Substitutions in a minibinder against a glutathione transferase

The target is a glutathione transferase from Rhabditida, possibly a single domain of it: MVQYKLTYFDGRGAAEVIRQLFVLAGQEYKDVRLTHEEWPKHKAEMPFGQLPVLEVDGKQLPQSFAIVRFLARKFGFAGKNAWEEAVVDSIADQYKDFMNEVRPFFRVVMGMDKGDVKAMEKDVFEPARQKFLTMITKILKQNKSGMFSFPKVS

The starting minibinder is: DKDKDKEAKKIMKEALKDFREALKELEERIKEIIKKVGKESLRDFGPLIMLYLIARNFKDFLEFIDRKLSGDDDDDDDDRDLDDFFDDFDFDR

Here is the predicted structure of the unmutated complex.
Amino acid sequence: MVQYKLTYFDGRGAAEVIRQLFVLAGQEYKDVRLTHEEWPKHKAEMPFGQLPVLEVDGKQLPQSFAIVRFLARKFGFAGKNAWEEAVVDSIADQYKDFMNEVRPFFRVVMGMDKGDVKAMEKDVFEPARQKFLTMITKILKQNKSGMFSFPKVS
Amino acid sequence: DKDKDKEAKKIMKEALKDFREALKELEERIKEIIKKVGKESLRDFGPLIMLYLIARNFKDFLEFIDRKLSGDDDDDDDDRDLDDFFDDFDFDR
């Protein structure tokens, strides 16, 4: 029996997508949640000094999206052949691009950077949101789910 | 900046609605596949599964933003700032 352990903080952040993948698979794992006070003692033990880290039978794998791709392949959610695995990888990579596109807007929203929220919503967030929702629609059509309209976008 | 906060909250509420609706459609499709052909057939729907996972991740992010804008610190998670959703944790925090 393969033993899985996921180490992160008691937060969603970069780890919740991994936890949901375990739930979808019905796979038991040890969900280790460090406090920020504990972290300095564990940092040197981590391959890149980062969290989250997945252990698979004691072997450590860092990087949240590498973990997601690895587990998706293990659980049979990453497609049935090399081409489909590449398609699945491209969706994950497009999401990282989307997140990077919207990050400046959300930094202004949170008061971390100066900016005009209304202008950036129109110029930064809205175009990125539309592109992401268009991708969702394309994938739903390709999986024979029927027509998917954007939720009241236009 | 009360007006800035009101505008941001409005934008988040609308965005959350859009992504909750998209996620609901994805969840219903996944449930149909499991019921019709079984869980092991999910490998034929890899793109759909990945899309579900990332859409859920973004919904979680928007909920984090919405909570921070509302000043609600009652959430039990230890998410401390927005960068937790963009980068793996690399700094002492």

All structures and binding effects described here are inferred by computation, and none has been measured.

Introduced into the starting design, L62P and D78Y produce a large predicted loss in binding. The binder's Leu62, in helix 3, lies against the target's Phe106, whereas proline finds no steady partner. Tyr78, in a binder loop, meets target Met110 in place of Asp10 and His36. Proline lacks the backbone NH that a helix needs, so it is the likelier culprit, though the pair cannot be separated. The starting design stays.

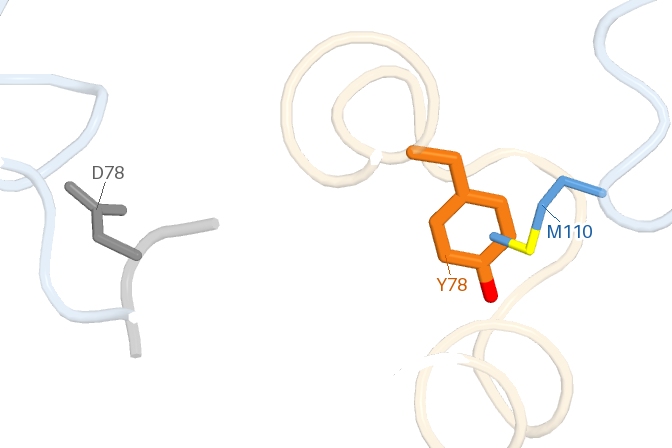
D78Y beside target Met110, with the old binder laid onto the new pose; close-ups show the old side chain in gray, the new in orange and target residues in blue. Throughout, dashed lines are the polar contacts of just the one model drawn; a bond that most other predictions lack is treated as absent in the text.

Once D78E and D90E are in the sequence, predicted affinity is about unchanged. Both lengthen an acidic loop residue of the binder. Glu78 gives up the hydrogen bonds to target Asp10 and His36, while Glu90 keeps its contact with target Gln50 and adds hydrogen bonds to Gln50 and Lys43. The effects may cancel, or both may be small. Neither is kept.

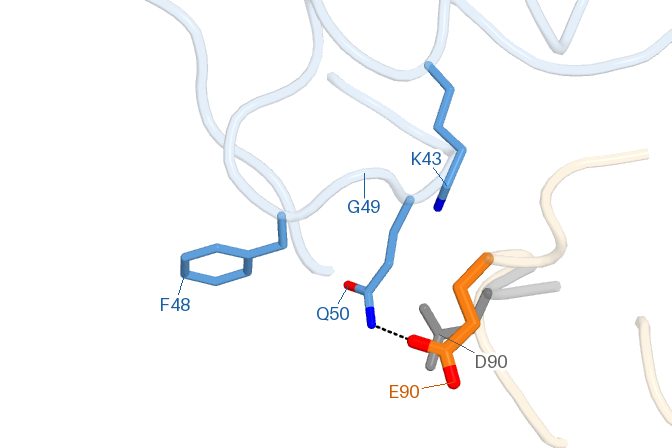
D90E with target Lys43, Phe48, Gly49 and Gln50.

I11L with P47Q makes modelled binding no different. In binder helix 1, Ile11 rests on the target's Phe105, Glu121 and Phe125, contacts that leucine does not hold. In helix 3, Gln47 trades proline's contact with target Val88 for Val87, Ile91 and a hydrogen bond to Asn143. A loss in one place may offset a gain in the other, and both substitutions are dropped.

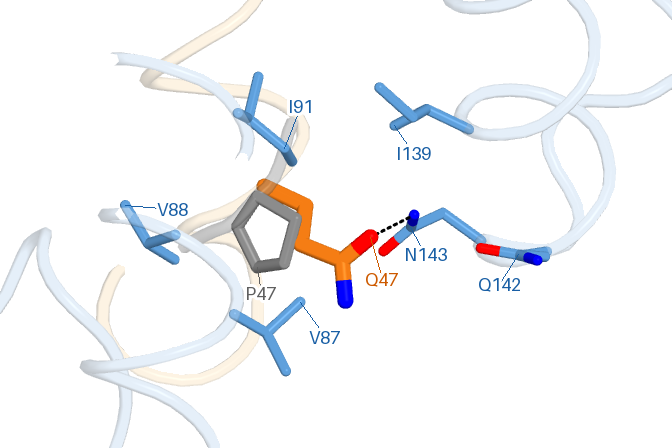
P47Q with target Val87, Val88, Ile91 and Asn143.

The model suggests that M50L and F91W leave affinity lower than before. Leu50, in binder helix 3, touches the same target residues as methionine: Val88, Ile91 and Ala92. Near the binder's end, Trp91 reaches target Phe9, where phenylalanine only grazed Trp39. These contacts do not explain the loss, although a branched leucine may fit less easily than a flexible methionine. The pair is set aside.

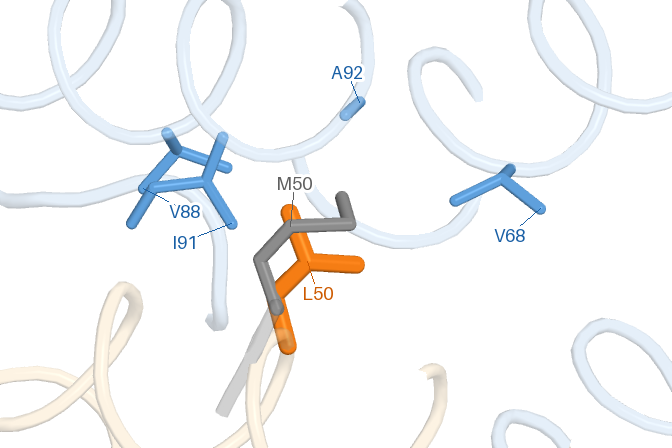
M50L among target Val68, Val88, Ile91 and Ala92.

For L26F and L48V, the predicted direction of binding is downward. In binder helix 1, Phe26 keeps leucine's contact with target Leu140 and adds Phe150. In helix 3, Leu48 lightly brushes target Ile139, Leu140 and Asn143, while valine settles against Asn143 alone. Valine is shorter and less suited to a helix, which may matter, but the ring could also be at fault. The starting design remains the best so far.

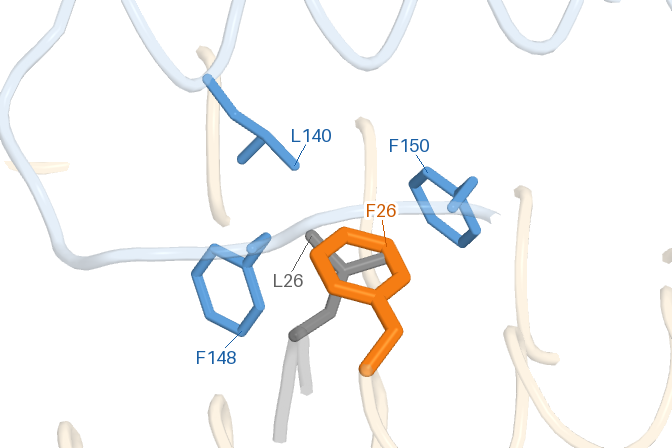
L26F with target Leu140, Phe148 and Phe150.

Introduced into the best design so far, G46S and L51A produce a predicted gain in binding. Gly46, at the start of binder helix 3, hardly engages the target. Serine hydrogen-bonds to the backbone of target Phe77 and Gly79 and touches Phe77 and Ala78; a small hydroxyl is a natural partner for a loop's exposed backbone. Ala51 keeps leucine's contact with target Ile139 but releases Ile136, which binder Leu26 now reaches. New bonds and relief of crowding could both contribute. Both substitutions are carried forward.

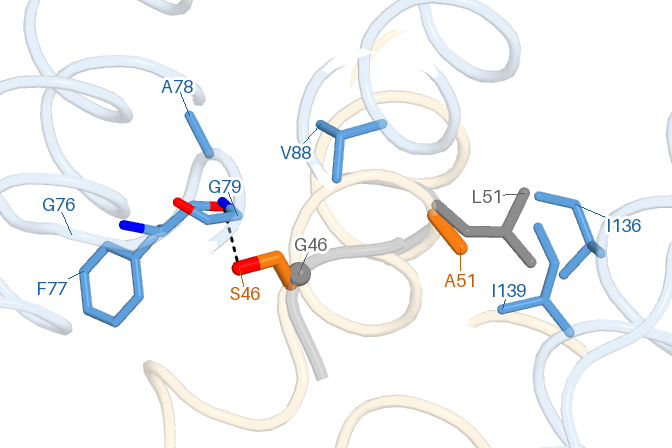
G46S and L51A with target Phe77, Ala78, Gly79, Ile136 and Ile139.

Once R43G and D60S are in this new best design, affinity is expected to be about the same. Arg43, in binder helix 2, hydrogen-bonds to the backbone of target Phe75 and lies along Gly76 and Phe77, while glycine makes only faint contact. In helix 3, Ser60 replaces a salt bridge to target Arg12 with a hydrogen bond. Neither original side chain appears essential, but the mutant offers no advantage and is not kept.

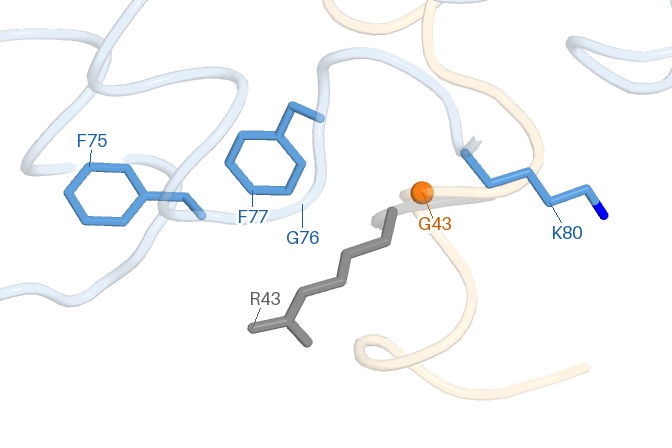
R43G with target Phe75, Gly76, Phe77 and Lys80.

E7D with F91H makes predicted binding neither stronger nor weaker. Asp7, in binder helix 1, sits against target Lys118, which glutamate only skimmed. Binder Phe91 has no steady partner in this design, and histidine merely brushes target Trp39 and Lys43. Such peripheral contacts probably contribute little, and the best design so far stands.

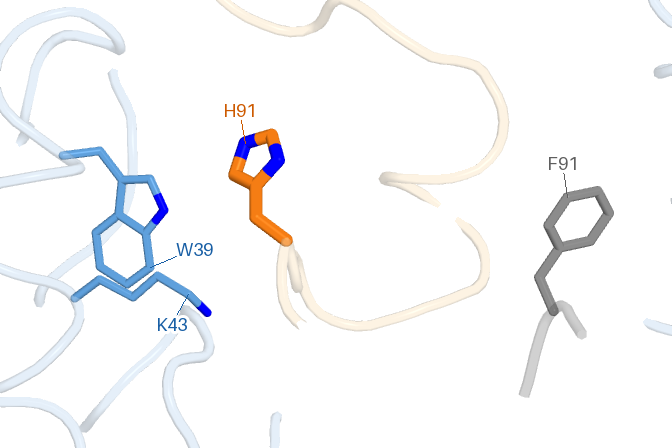
F91H near target Trp39 and Lys43, with the old binder laid onto the new pose.

The model suggests that D60G and D78E leave affinity where it was. Binder Gly60 cannot form the salt bridge to target Arg12, but its backbone accepts a hydrogen bond from that residue. Glu78 loses target His36 and forms a backbone hydrogen bond with Asp10. Again the charge at position 60 seems dispensable. Neither substitution is retained.

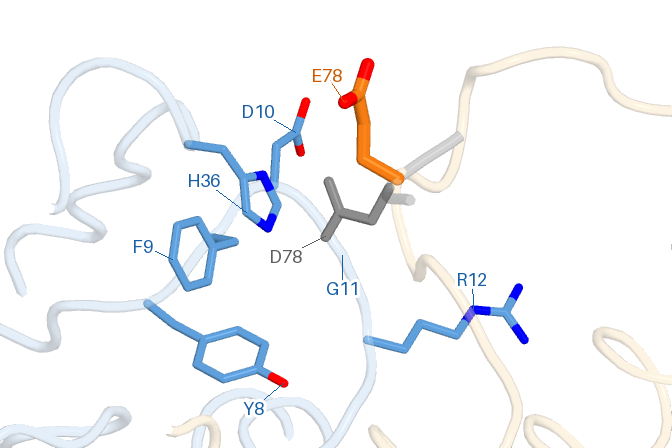
D78E with target Asp10, Gly11, Arg12 and His36.

With F45Y and L48A, computed binding moves downward. Tyr45, in the loop before binder helix 3, keeps its contact with target Asn143 and adds Lys144. Ala48 has only weak contact with target Ile139 and Leu140, much as leucine had. The immediate contacts explain little, yet both mutants that shorten Leu48 fare worse, which hints that its bulk matters. Each includes another substitution, so this is unproven. The pair is discarded.

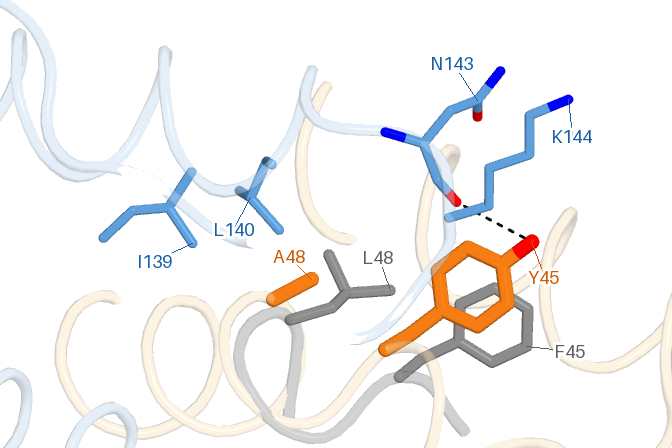
F45Y and L48A with target Ile139, Leu140, Asn143 and Lys144.

Introduced into the best design so far, D60R and D78W produce no net change in predicted binding. Binder Arg60 stays beside target Arg12 despite the like charge and forms a salt bridge with Glu16, so this patch offers a partner for either sign. Trp78 leaves target Asp10 and His36 for the hydrophobic Met110 and Met112. Tolerance of a large ring here strengthens the suspicion that proline caused the first mutant's loss. Neither is kept.

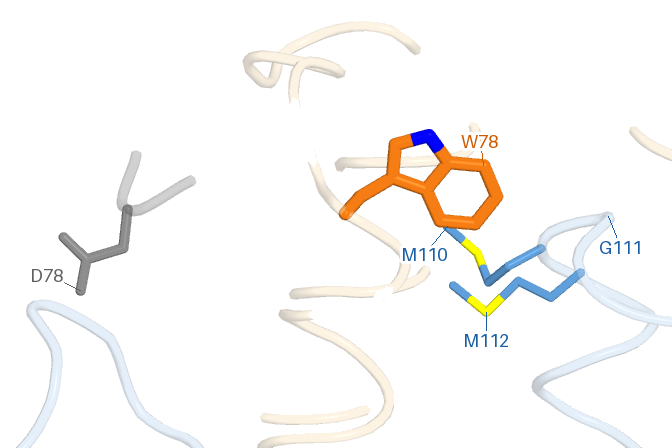
D78W with target Met110, Gly111 and Met112, the old binder laid onto the new pose.

Once L82I and D88E are in binder helix 4, modelled affinity is essentially unchanged. Ile82 retains leucine's contacts with target Arg107 and Met112 and adds Phe106. Asp88 hydrogen-bonds to target Ser64, but the longer glutamate only grazes it. That bond may be worth little, or the added hydrophobic contact may compensate. The best design so far stays.

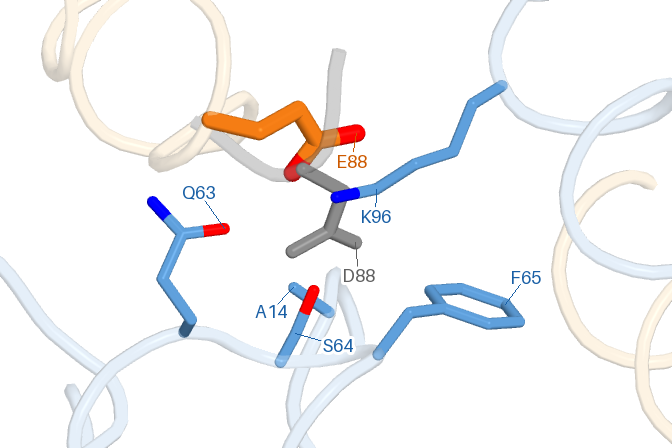
D88E with target Ala14, Gln63, Ser64 and Phe65.

R43G with P47Q makes no real difference to predicted binding. Binder Gly43 again loses the hydrogen bond to target Phe75, and Gln47 exchanges target Val88 and Phe148 for Val87 and Ile91. Nearby, binder Ser46 lets go of target Phe77. Each substitution has now appeared in two neutral mutants, suggesting that these positions are permissive. Neither is carried forward.

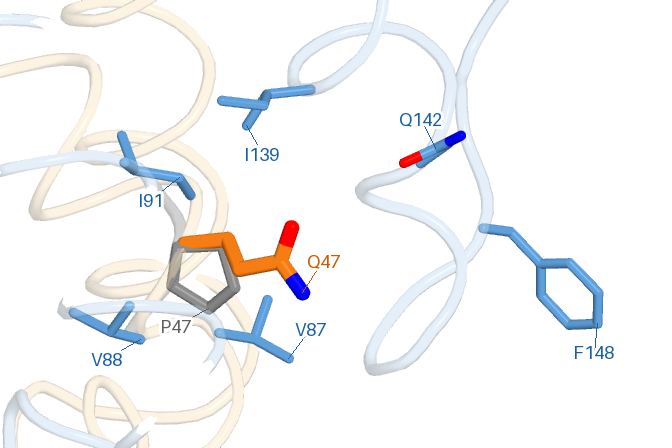
P47Q with target Val87, Val88, Ile91 and Phe148.

The model suggests that F19Y and A22Y, both in binder helix 1, leave affinity lower than before. Phe19 lies against target Arg129, Phe132 and Leu133, and tyrosine swaps Phe132 for Phe125. Tyr22 reaches target Leu133, Pro151 and Val153, where alanine only brushed Leu133 and Ile136. Meanwhile binder Ile11 loses target Phe105 and Phe125. The extra bulk may displace the helix, or a hydroxyl may suit this largely hydrophobic patch poorly. Both are dropped.

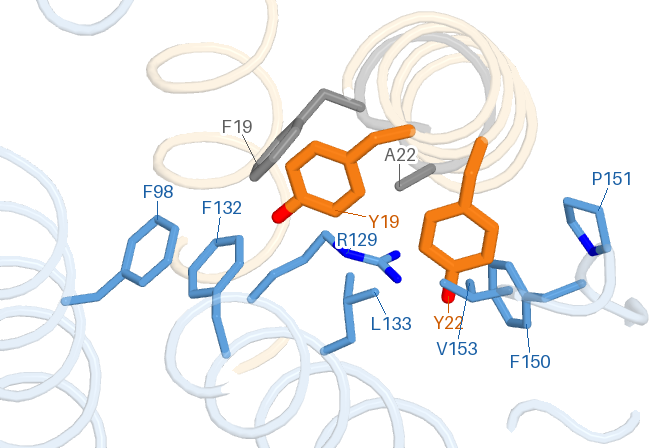
F19Y and A22Y with target Arg129, Phe132, Leu133, Pro151 and Val153, the old binder laid onto the new pose.

For I54Y and N57Q, both in binder helix 3, the predicted direction of binding is upward. Ile54 touches target Tyr95, Phe132 and Ile136. Tyrosine keeps Tyr95 and extends instead toward Phe65, Ile91 and Ala92, plausibly filling this hydrophobic and aromatic site more fully. Gln57 preserves asparagine's contact with target Val17 and its hydrogen bond to Tyr95. The visible change is mostly at position 54, but no mutant isolates it. Both substitutions join the best design so far.

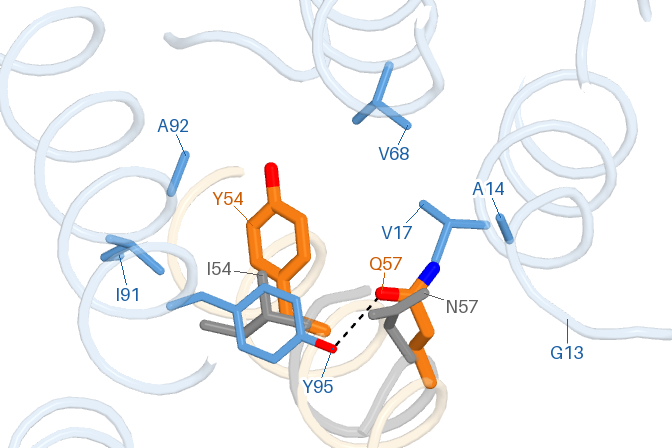
I54Y and N57Q with target Val17, Ile91, Ala92 and Tyr95.

Introduced into this updated design, K2Y and K36R produce no net change in expected binding. Both positions lie in binder helix 1, and neither has a steady contact with the target before or after. Side chains away from the interface usually have little influence on affinity. They are not kept.

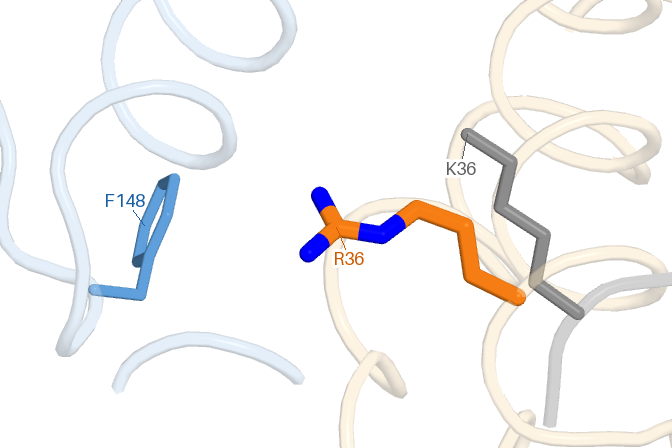
K36R with target Phe148.

Once D44E and F89Y are in the sequence, computed affinity is about where it was. In binder helix 2, Glu44 only skims target Lys80, as aspartate did. In helix 4, Tyr89 meets target Phe9 and His36, where phenylalanine has no steady partner. The added aromatic contact brings no evident benefit, and the best design so far stands.

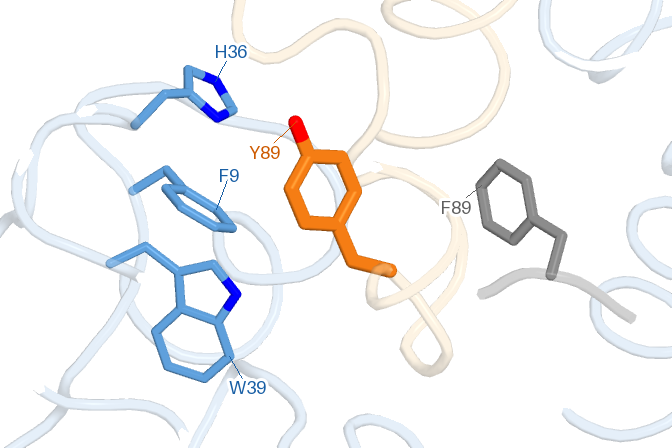
F89Y with target Phe9, His36 and Trp39, the old binder laid onto the new pose.

L42S with F89L makes predicted binding weaker. Leu42, in binder helix 2, lightly touches target Leu24 and Phe77, and the small, polar serine loses even that. Leu89 gains contact with target Phe9 and a backbone hydrogen bond to Leu51. Elsewhere, binder Tyr54 loses target Ile91, and Gln57 loses its hydrogen bond to Tyr95. Leu42 may help to seat the neighbouring helix 3, though either substitution could be responsible. Both are discarded.

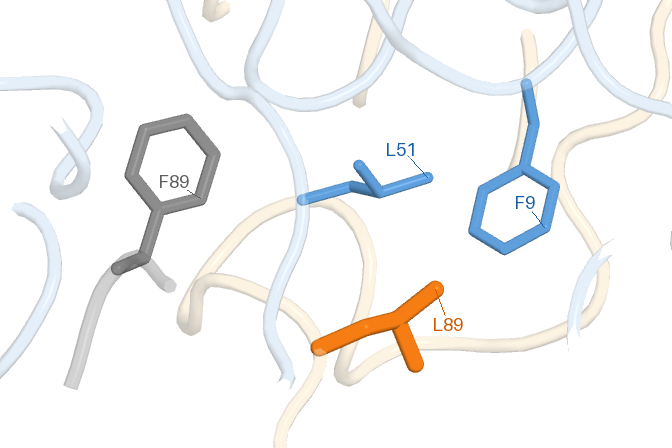
F89L with target Phe9 and Leu51, the old binder laid onto the new pose.

The best design overall carries G46S, L51A, I54Y and N57Q. It is predicted to bind far better than the starting design, and its interface is modelled with confidence.

Its sequence is: DKDKDKEAKKIMKEALKDFREALKELEERIKEIIKKVGKESLRDFSPLIMAYLYARQFKDFLEFIDRKLSGDDDDDDDDRDLDDFFDDFDFDR

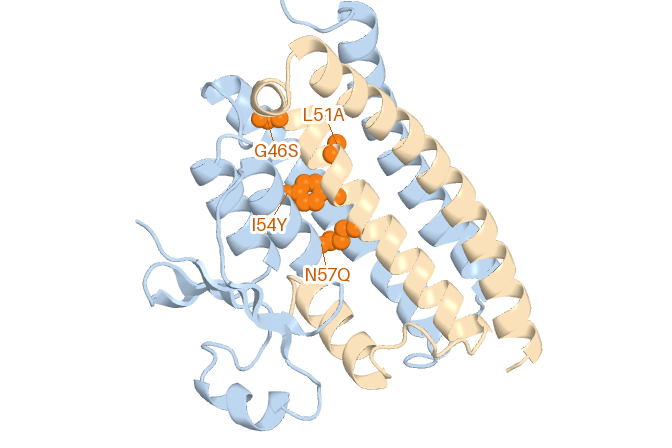
The final complex, with the target pale blue, the binder pale orange and side chains that differ from the start as orange spheres.

The predictions favor a binder whose helix 3 carries the interface, and all the retained substitutions lie there. They favor a small hydrogen-bonding residue at 46 against the backbone of target Phe77 and Gly79, together with a small residue at 51. They also favor an aromatic at 54 among target Phe65, Ile91, Ala92 and Tyr95, together with an amide at 57 that hydrogen-bonds to Tyr95. The evidence supports each pair as a unit.

Around these, the model keeps hydrophobic side chains on hydrophobic target surfaces. Binder Met50 and Leu53 cover target Leu21 and its surroundings, and Phe58, Phe61, Leu62 and Ile65 gather around target Phe106. From helix 1, Phe19 meets target Phe132 and Leu133, and Leu26 meets Ile136 and Leu140. Binder positions 43, 47 and 60 appear tolerant, and changes to the acidic tail bring no predicted gain.

The predictions argue against proline at 62, shortening Leu48, tyrosines at both 19 and 22, and a polar residue at 42, and they give reason for caution in replacing Met50 or Leu26. Each warning rests on paired substitutions. Several of those mutants make new contacts and still fare worse, so what the model appears to reward is a side chain that fits without disturbing its neighbours.